The target is a C-type lysozyme inhibitor domain-containing protein from Betaproteobacteria.

Target sequence: MKKTVLSLLAFALAACASVPEGMQKETPMNRVHYRCASGEQIEVRYFPLQGVAVLVREGRTLELQQQVSASGFWYSNGPTSLRGKGQQLTLEIGRMVPIQCEASDD

Starting nanobody, numbered sequentially along the chain: EVQLVESGGGLVQAGESLRLSCAASGSISSMTLVGWYRQPPGKQREGVAAISSNGGEGYAESVKGRFAISKANAKNTVYLQMNSLRPEDTAVYYCKVWKGAAFYWGQGTQVTVSS

In silico complex, binder last:
């Protein structure tokens, strides 16, 4: 009876000259450091294409959505808001006394 | 203070291309972010394309593959190449730059795409 042994190890390494994956670009964002009147330093990352700001404070991050503003900027998630114009930022958390901050060069 | 002036808008038919220019009064190489926004009729202003100072480049999902942002630092100019235009691309287009915490808007240029 027929024994067909087909031993063809064709190592066809198709050398696909692919473009390296390391050319992916980061999401555009603007990072600003602020020094607050309380002595605290915070960082805000503004993502213009997503309409989001990320507040980095006390080792935590909080995502805030852009709101309609007549002047300057406003980001909020309800309880927490960032409002500002130019180099000035007001951080509002619930009913606490607003925290005034100014952009710093560090 | 940075002044921005957009140009290159106009009326075109669907499928055509336009190139917008944004001339800056200051050096754009010193900007932390440059970008294009648009405001469609009756809608809020939305981000279209941006370049970060570290070379990051991004697009709104609705324009990926059709629009290309670029800058010419020597000319202090930011460009938006808009290909395969659609009626929903009809908007006032604005240039925006960030210099640290400060940002500046242009006056806008109208783009109208008819079917």
């Amino acid at each position: 009876m027929k024994k067909t042994v087909l031993s063809l190890l064709a190592f066809a390494l198709a050398a696909c000259a692919s473009v390296p994956e390391g050319m992916q670009k980061e999401t555009p964002m603007n990072r600003v450091h602020y020094r607050c009147a309380s002595g605290e330093q915070i960082e805000v990352r503004y993502f213009p294409l997503q309409g989001v700001a990320v507040l980095v404070r006390e080792g935590r991050t909080l995502e805030l959505q852009q709101q309609v503003s007549a002047s300057g900027f406003w980001y909020s998630n309800g309880p927490t808001s960032l409002r500002g114009k130019g180099q000035q930022l007001t951080l509002e958390i619930g009913r606490m006394v607003p925290i005034q901050c100014e952009a710093s060069d560090d | 203070e940075v002044q921005l002036v957009e140009s290159g808008g106009g009326l075109v038919q669907a499928g055509e291309s336009l190139r917008l220019s944004c001339a800056a009064s200051g050096s754009i190489s010193s900007m932390t972010l440059v970008g294009w926004y648009r405001q469609p009729p009756g809608k809020q202003r939305e981000g279209v394309a941006a370049i970060s100072s570290n070379g990051g480049e991004g697009y709104a999902e609705s324009v990926k593959g059709r629009f290309a942002i670029s800058k010419a630092n020597a000319k202090n100019t930011v460009y938006l190449q808009m290909n395969s235009l659609r009626p929903e691309d009809t908007a006032v287009y604005y240039c925006k730059v960030w210099k640290g915490a400060a940002f500046y808007w242009g006056q806008g240029t109208q783009v109208t795409v008819s079917s």

Every structure and binding effect described here is a prediction from computation, not a measurement.

## Mutant 1: p.Gly58Lys

The binder receives p.Gly58Lys in CDR2, and predicted binding declines sharply. Gly58 only grazes the target's Pro28 and Leu49. The mutant cannot be placed on the target reliably, so its contacts are unknown, but this position may leave little room for a side chain.

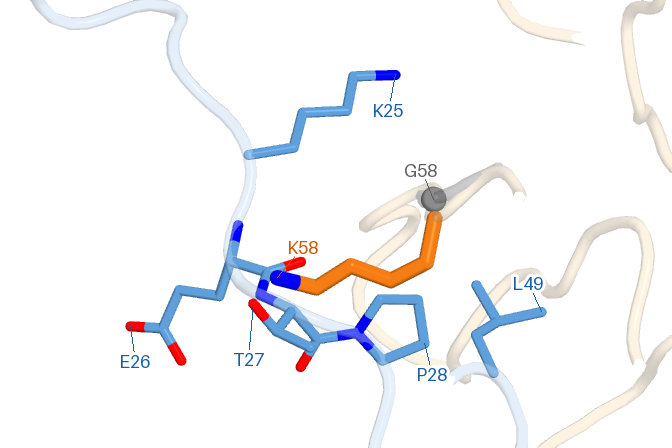
The p.Gly58Lys mutant is overlaid on the parent pose near target Pro28 and Leu49, with the old residue gray, the new one orange and the target blue. These views use one predicted model apiece and draw its polar contacts as dashes; a bond that most other predictions lack is treated as absent in the text.

## Mutant 2: p.Leu33Met

With p.Leu33Met in CDR1, the binder is expected to outbind the parent sequence. Leu33 rests against the target's Met29, Asn30 and Pro48; methionine keeps all three and adds Pro28. Its unbranched, flexible chain probably follows this largely nonpolar surface more closely. The mutant becomes the parent sequence.

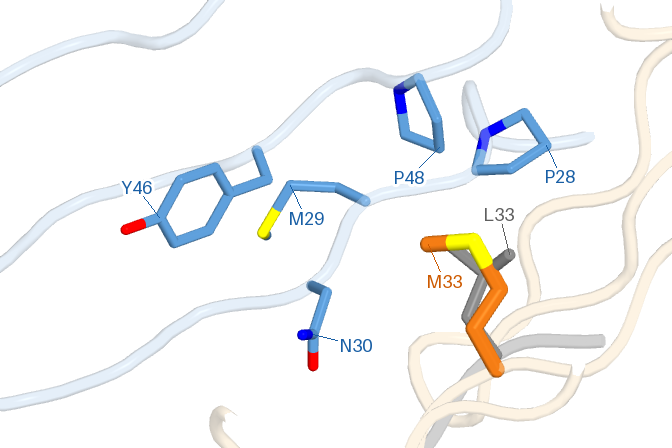
The p.Leu33Met substitution is shown with target Pro28, Met29, Asn30 and Pro48.

## Mutant 3: p.Gly55Leu

The predicted effect of p.Gly55Leu in CDR2 is weaker binding. Gly55 brushes the target's Glu26, whereas leucine lies against its Met29. Meanwhile, binder Ala50 loses touch with target Leu49, suggesting that the new hydrophobic contact comes at the expense of the fit nearby.

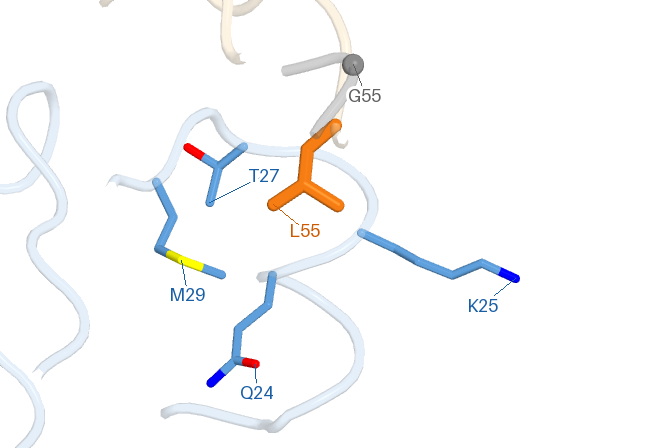
The p.Gly55Leu substitution is shown with target Lys25, Thr27 and Met29.

## Mutant 4: p.Ala50Leu

Under p.Ala50Leu, also in CDR2, modelled binding improves over the parent sequence. Alanine already meets the target's Pro28 and Leu49, and leucine reaches Pro48 as well. The larger side chain plausibly fills space against this hydrophobic patch. The parent sequence now carries Met33 and Leu50.

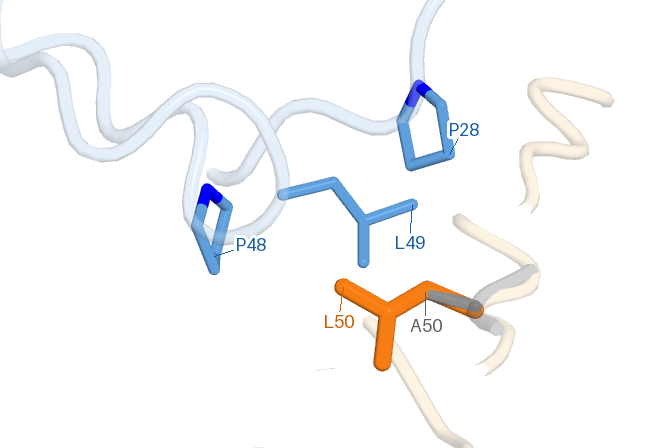
The p.Ala50Leu substitution is shown with target Pro28, Pro48 and Leu49.

## Mutant 5: p.Gly56Gln

The next change is p.Gly56Gln in CDR2, and predicted binding is essentially unchanged. Glycine skims the target loop from Glu26 to Pro28. Glutamine contacts Glu26 and Thr27 and hydrogen-bonds to the Glu26 backbone. However, binder Glu57 loses its salt bridge to target Lys25 and its backbone hydrogen bond to Glu26, so gains and losses may cancel. The substitution is not retained.

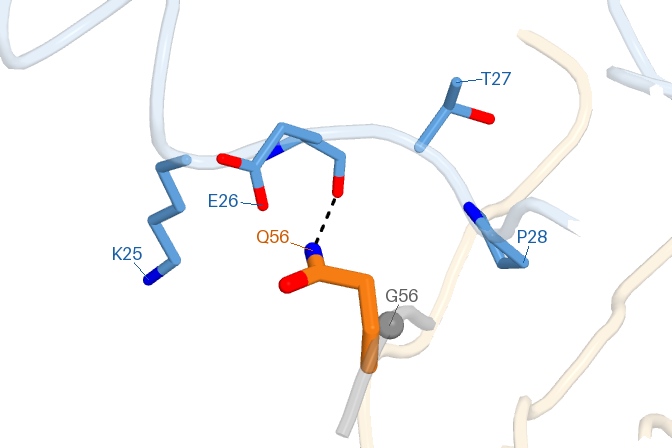
The p.Gly56Gln substitution is shown with target Lys25, Glu26, Thr27 and Pro28.

## Mutant 6: p.Phe103Leu

Carrying p.Phe103Leu in CDR3, the binder is predicted to track the parent sequence closely. Phenylalanine touches the target's Gly72, while leucine finds no lasting partner, and binder Trp98 parts from target Pro48. Both contacts therefore appear dispensable. The parent sequence keeps Phe103.

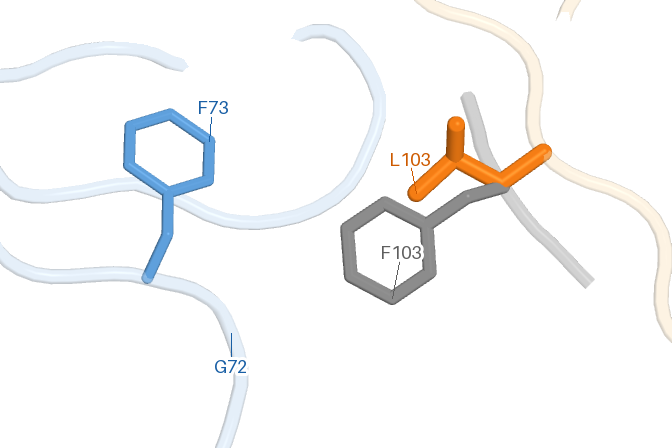
The p.Phe103Leu substitution is shown with target Gly72 and Phe73.

## Mutant 7: p.Ala102Glu

The expected effect of p.Ala102Glu in CDR3 is neither stronger nor weaker binding. Glutamate turns alanine's glancing approach to target Gly86 and Gln87 into fuller contact, while binder Phe103 leaves target Gly72. The new charge forms no salt bridge, which may explain why it adds nothing. Ala102 stays.

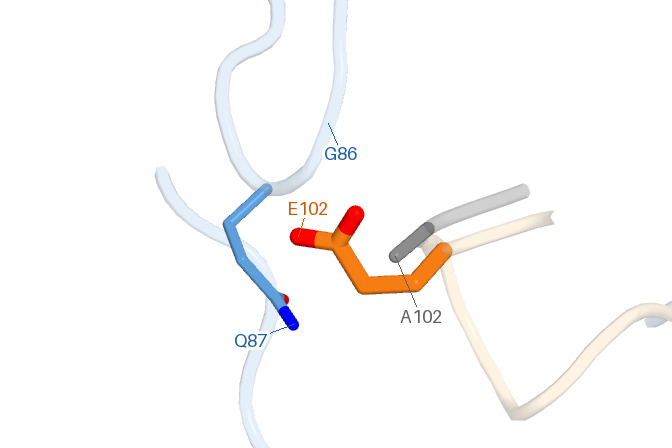
The p.Ala102Glu substitution is shown with target Gly86 and Gln87.

## Mutant 8: p.Glu57Gly

With p.Glu57Gly in CDR2, computed binding deteriorates markedly. The backbone hydrogen bond to target Glu26 survives, but the side-chain contact and salt bridge with target Lys25 disappear. Since mutant 5 loses that bridge without a net penalty, charge may be only part of the explanation. Three consecutive glycines could also make the binder loop too flexible.

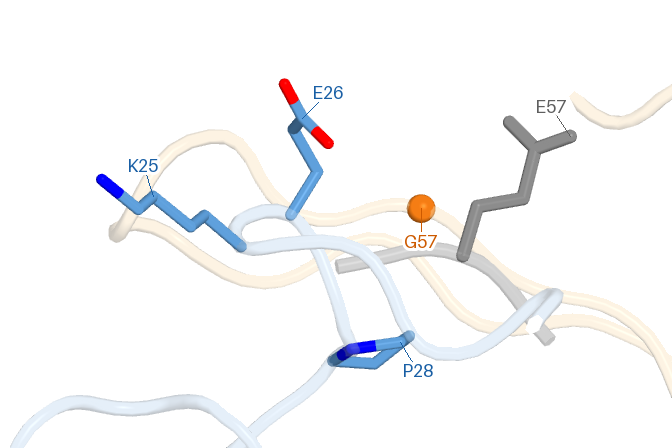
The p.Glu57Gly substitution is shown with target Lys25, Glu26 and Pro28.

## Mutant 9: p.Leu50Asp

The substitution p.Leu50Asp is made in CDR2, and the predicted outcome is a steep decline. Leucine covers the target's Pro28, Pro48 and Leu49, whereas the aspartate mutant has no dependable binding mode. Burying a carboxylate against these nonpolar side chains would be costly, consistent with the earlier gain from alanine to leucine.

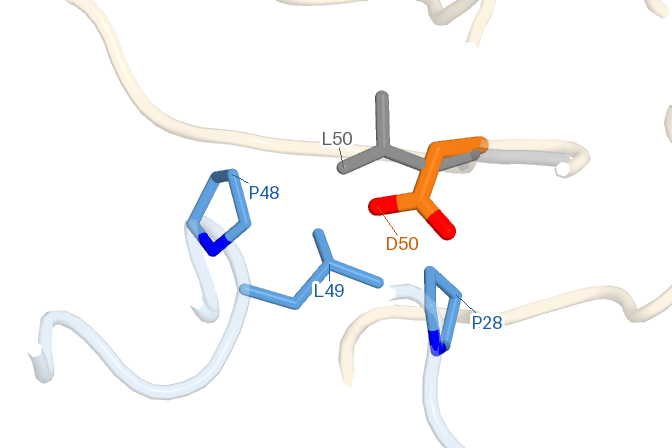
The p.Leu50Asp mutant is overlaid on the parent pose near target Pro28, Pro48 and Leu49.

## Mutant 10: p.Ser52Arg

With p.Ser52Arg in CDR2, the binder is expected to fall far short of the parent sequence. Serine nestles against the target's Pro28 and Met29 and can hydrogen-bond to the Met29 backbone. The mutant's placement is uncertain, but a long, charged side chain is probably too large for this spot.

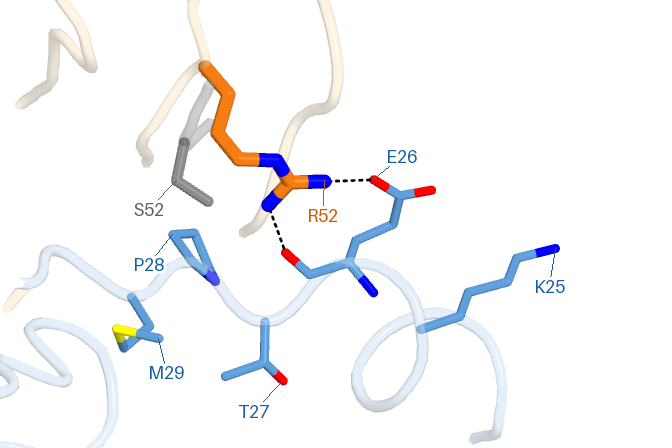
The p.Ser52Arg substitution is shown with the target loop from Lys25 to Met29.

## Mutant 11: p.Thr32Ile

The modelled effect of p.Thr32Ile in CDR1 is much weaker binding. Threonine hydrogen-bonds to the target's Asn30; isoleucine, similarly branched but lacking the hydroxyl, can only lean against it. Binder Glu57 also loses its bonds to target Lys25 and Glu26. The asparagine seems to need a polar partner here.

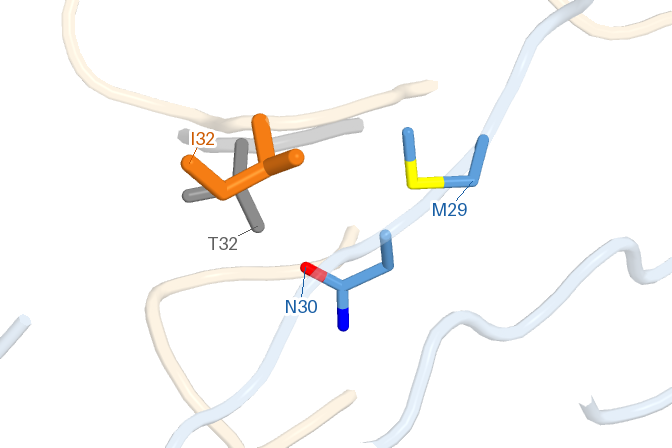
The p.Thr32Ile substitution is shown with target Met29 and Asn30.

## Mutant 12: p.Ser52Asn

Under p.Ser52Asn in CDR2, predicted binding worsens, though less than with arginine. Asparagine keeps serine's contact with target Pro28 but loses Met29, and the salt bridge from binder Glu57 to target Lys25 breaks. Even modest extra bulk apparently disturbs the fit against this loop.

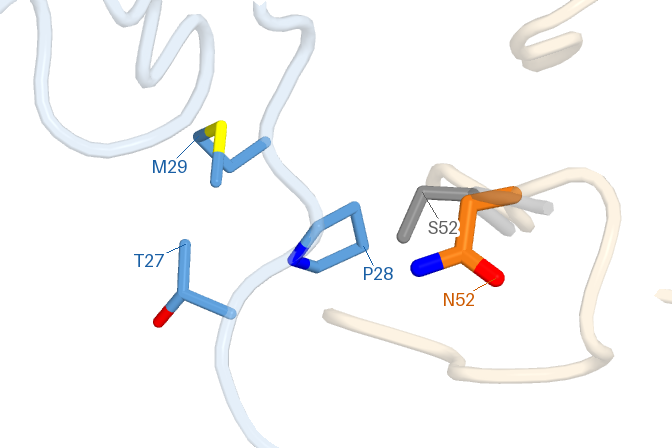
The p.Ser52Asn substitution is shown with target Thr27, Pro28 and Met29.

## Mutant 13: p.Gly100Tyr

The binder is given p.Gly100Tyr in CDR3, and predicted binding improves. Tyrosine preserves glycine's backbone hydrogen bond to target Asn30 and extends to Asp105 and Asp106 at the target's C-terminus. Its broad ring and polar tip may suit this acidic edge, apparently outweighing the lost contacts of binder Trp98 with target Pro48 and binder Phe103 with target Gly72. Tyr100 joins Met33 and Leu50 in the parent sequence.

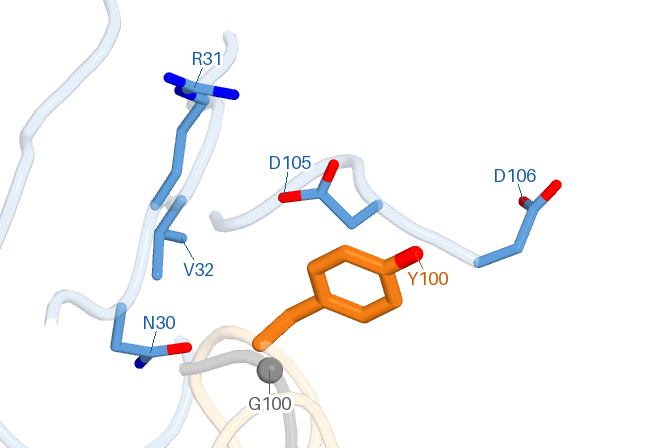
The p.Gly100Tyr substitution is shown with target Asn30, Asp105 and Asp106.

## Mutant 14: p.Thr32Leu

Carrying p.Thr32Leu in CDR1, the binder is predicted to underperform the parent sequence by a wide margin. No trustworthy arrangement of the complex emerges. Like isoleucine, leucine cannot reproduce threonine's side-chain hydrogen bond to target Asn30, which strengthens the inference that the hydroxyl matters, though added bulk may contribute.

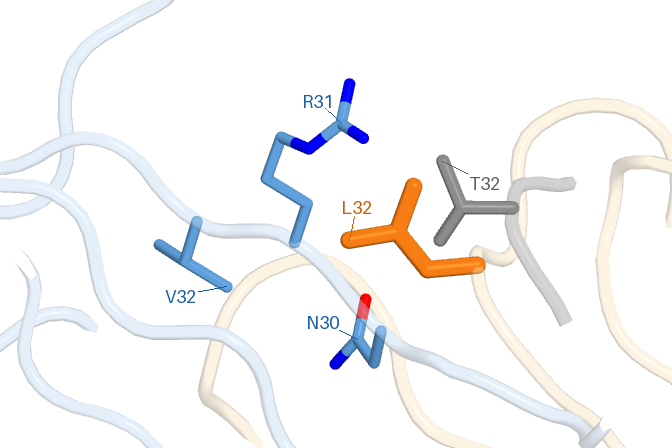
The p.Thr32Leu substitution is shown with target Asn30, Arg31 and Val32.

## Mutant 15: p.Gly58Pro

The computed effect of p.Gly58Pro in CDR2 is far weaker binding. Where glycine lightly touches target Pro28 and Leu49, proline presses against Glu26 and Pro28, and the binder shifts. Its Ser53 gains contact with target Asn30 and hydrogen bonds to the backbones of Met29 and Arg31. However, binder Leu50 leaves target Pro48 and Leu49, and binder Glu57 no longer rests against target Lys25. Together with the lysine result, this suggests that glycine's small size or backbone freedom permits the original fit.

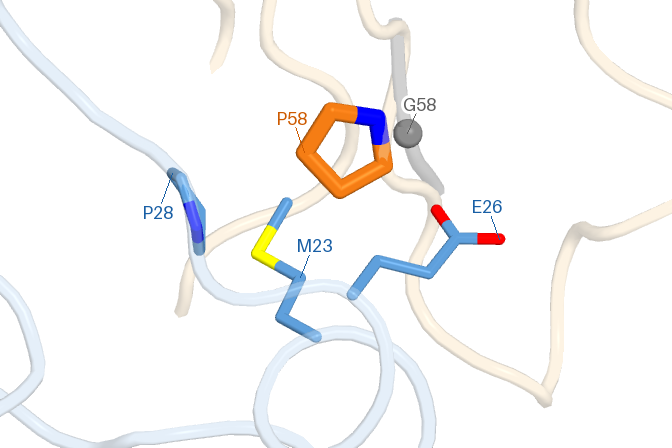
The p.Gly58Pro substitution is shown with target Met23, Glu26 and Pro28, with the parent binder overlaid on the new pose.

## Mutant 16: p.Gly56Ala

With p.Gly56Ala in CDR2, predicted binding holds steady. Alanine firms up glycine's faint contacts with target Thr27 and Pro28. In exchange, binder Ser52 loses its hydrogen bond to the target's Met29 backbone, and binder Glu57 disengages from target Lys25. As with glutamine, a local gain seems offset by neighbouring losses, and Gly56 stays.

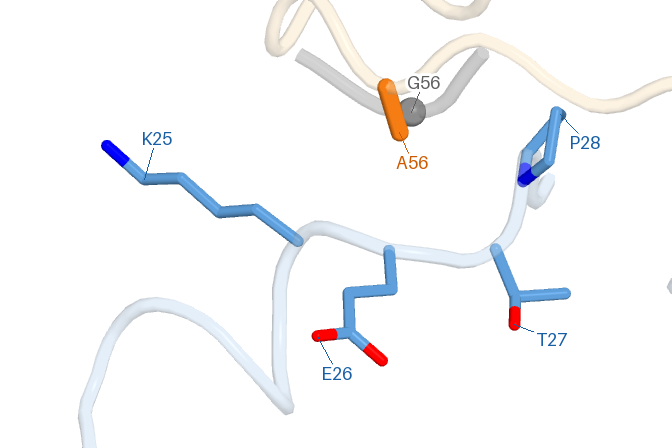
The p.Gly56Ala substitution is shown with target Lys25, Glu26, Thr27 and Pro28.

## The final design and the target's preferences

The best design is mutant 13, combining p.Leu33Met, p.Ala50Leu and p.Gly100Tyr. It is predicted to bind far better than the starting nanobody, with a confidently modelled interface.

Final sequence: EVQLVESGGGLVQAGESLRLSCAASGSISSMTMVGWYRQPPGKQREGVALISSNGGEGYAESVKGRFAISKANAKNTVYLQMNSLRPEDTAVYYCKVWKYAAFYWGQGTQVTVSS

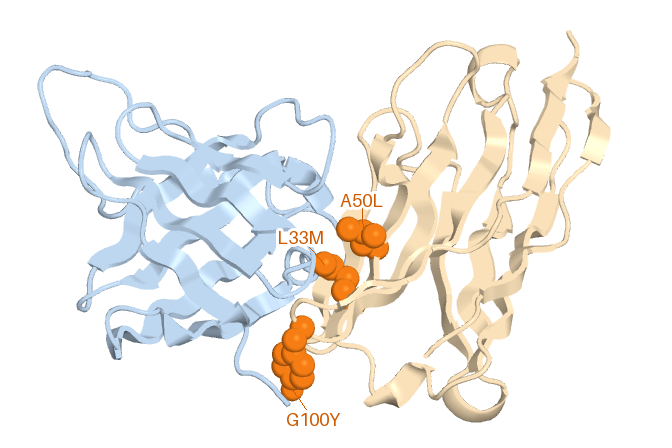
The final complex shows the target in pale blue and the binder in pale orange, with the substituted side chains as orange spheres.

The predictions favor hydrophobic coverage of the target's Pro28, Pro48 and Leu49, shared between a flexible methionine at binder position 33 and leucine at 50. Around this patch, they favor precise polar contacts: binder Thr32 bonding to target Asn30, a small Ser52 against the target's Met29 backbone, and Glu57 facing target Lys25 and Glu26. At binder position 100, tyrosine adds contact with the target's acidic tail while keeping the backbone bond to Asn30.

Binder positions 56, 102 and 103 tolerate the substitutions tried, without predicted gain. The predictions disfavor a carboxylate at 50, larger side chains at 52, purely hydrophobic ones at 32, leucine at 55, removal of the side chain at 57, and replacement of Gly58. Added contact appears to pay only when the existing fit around target Pro28 and Asn30 is preserved.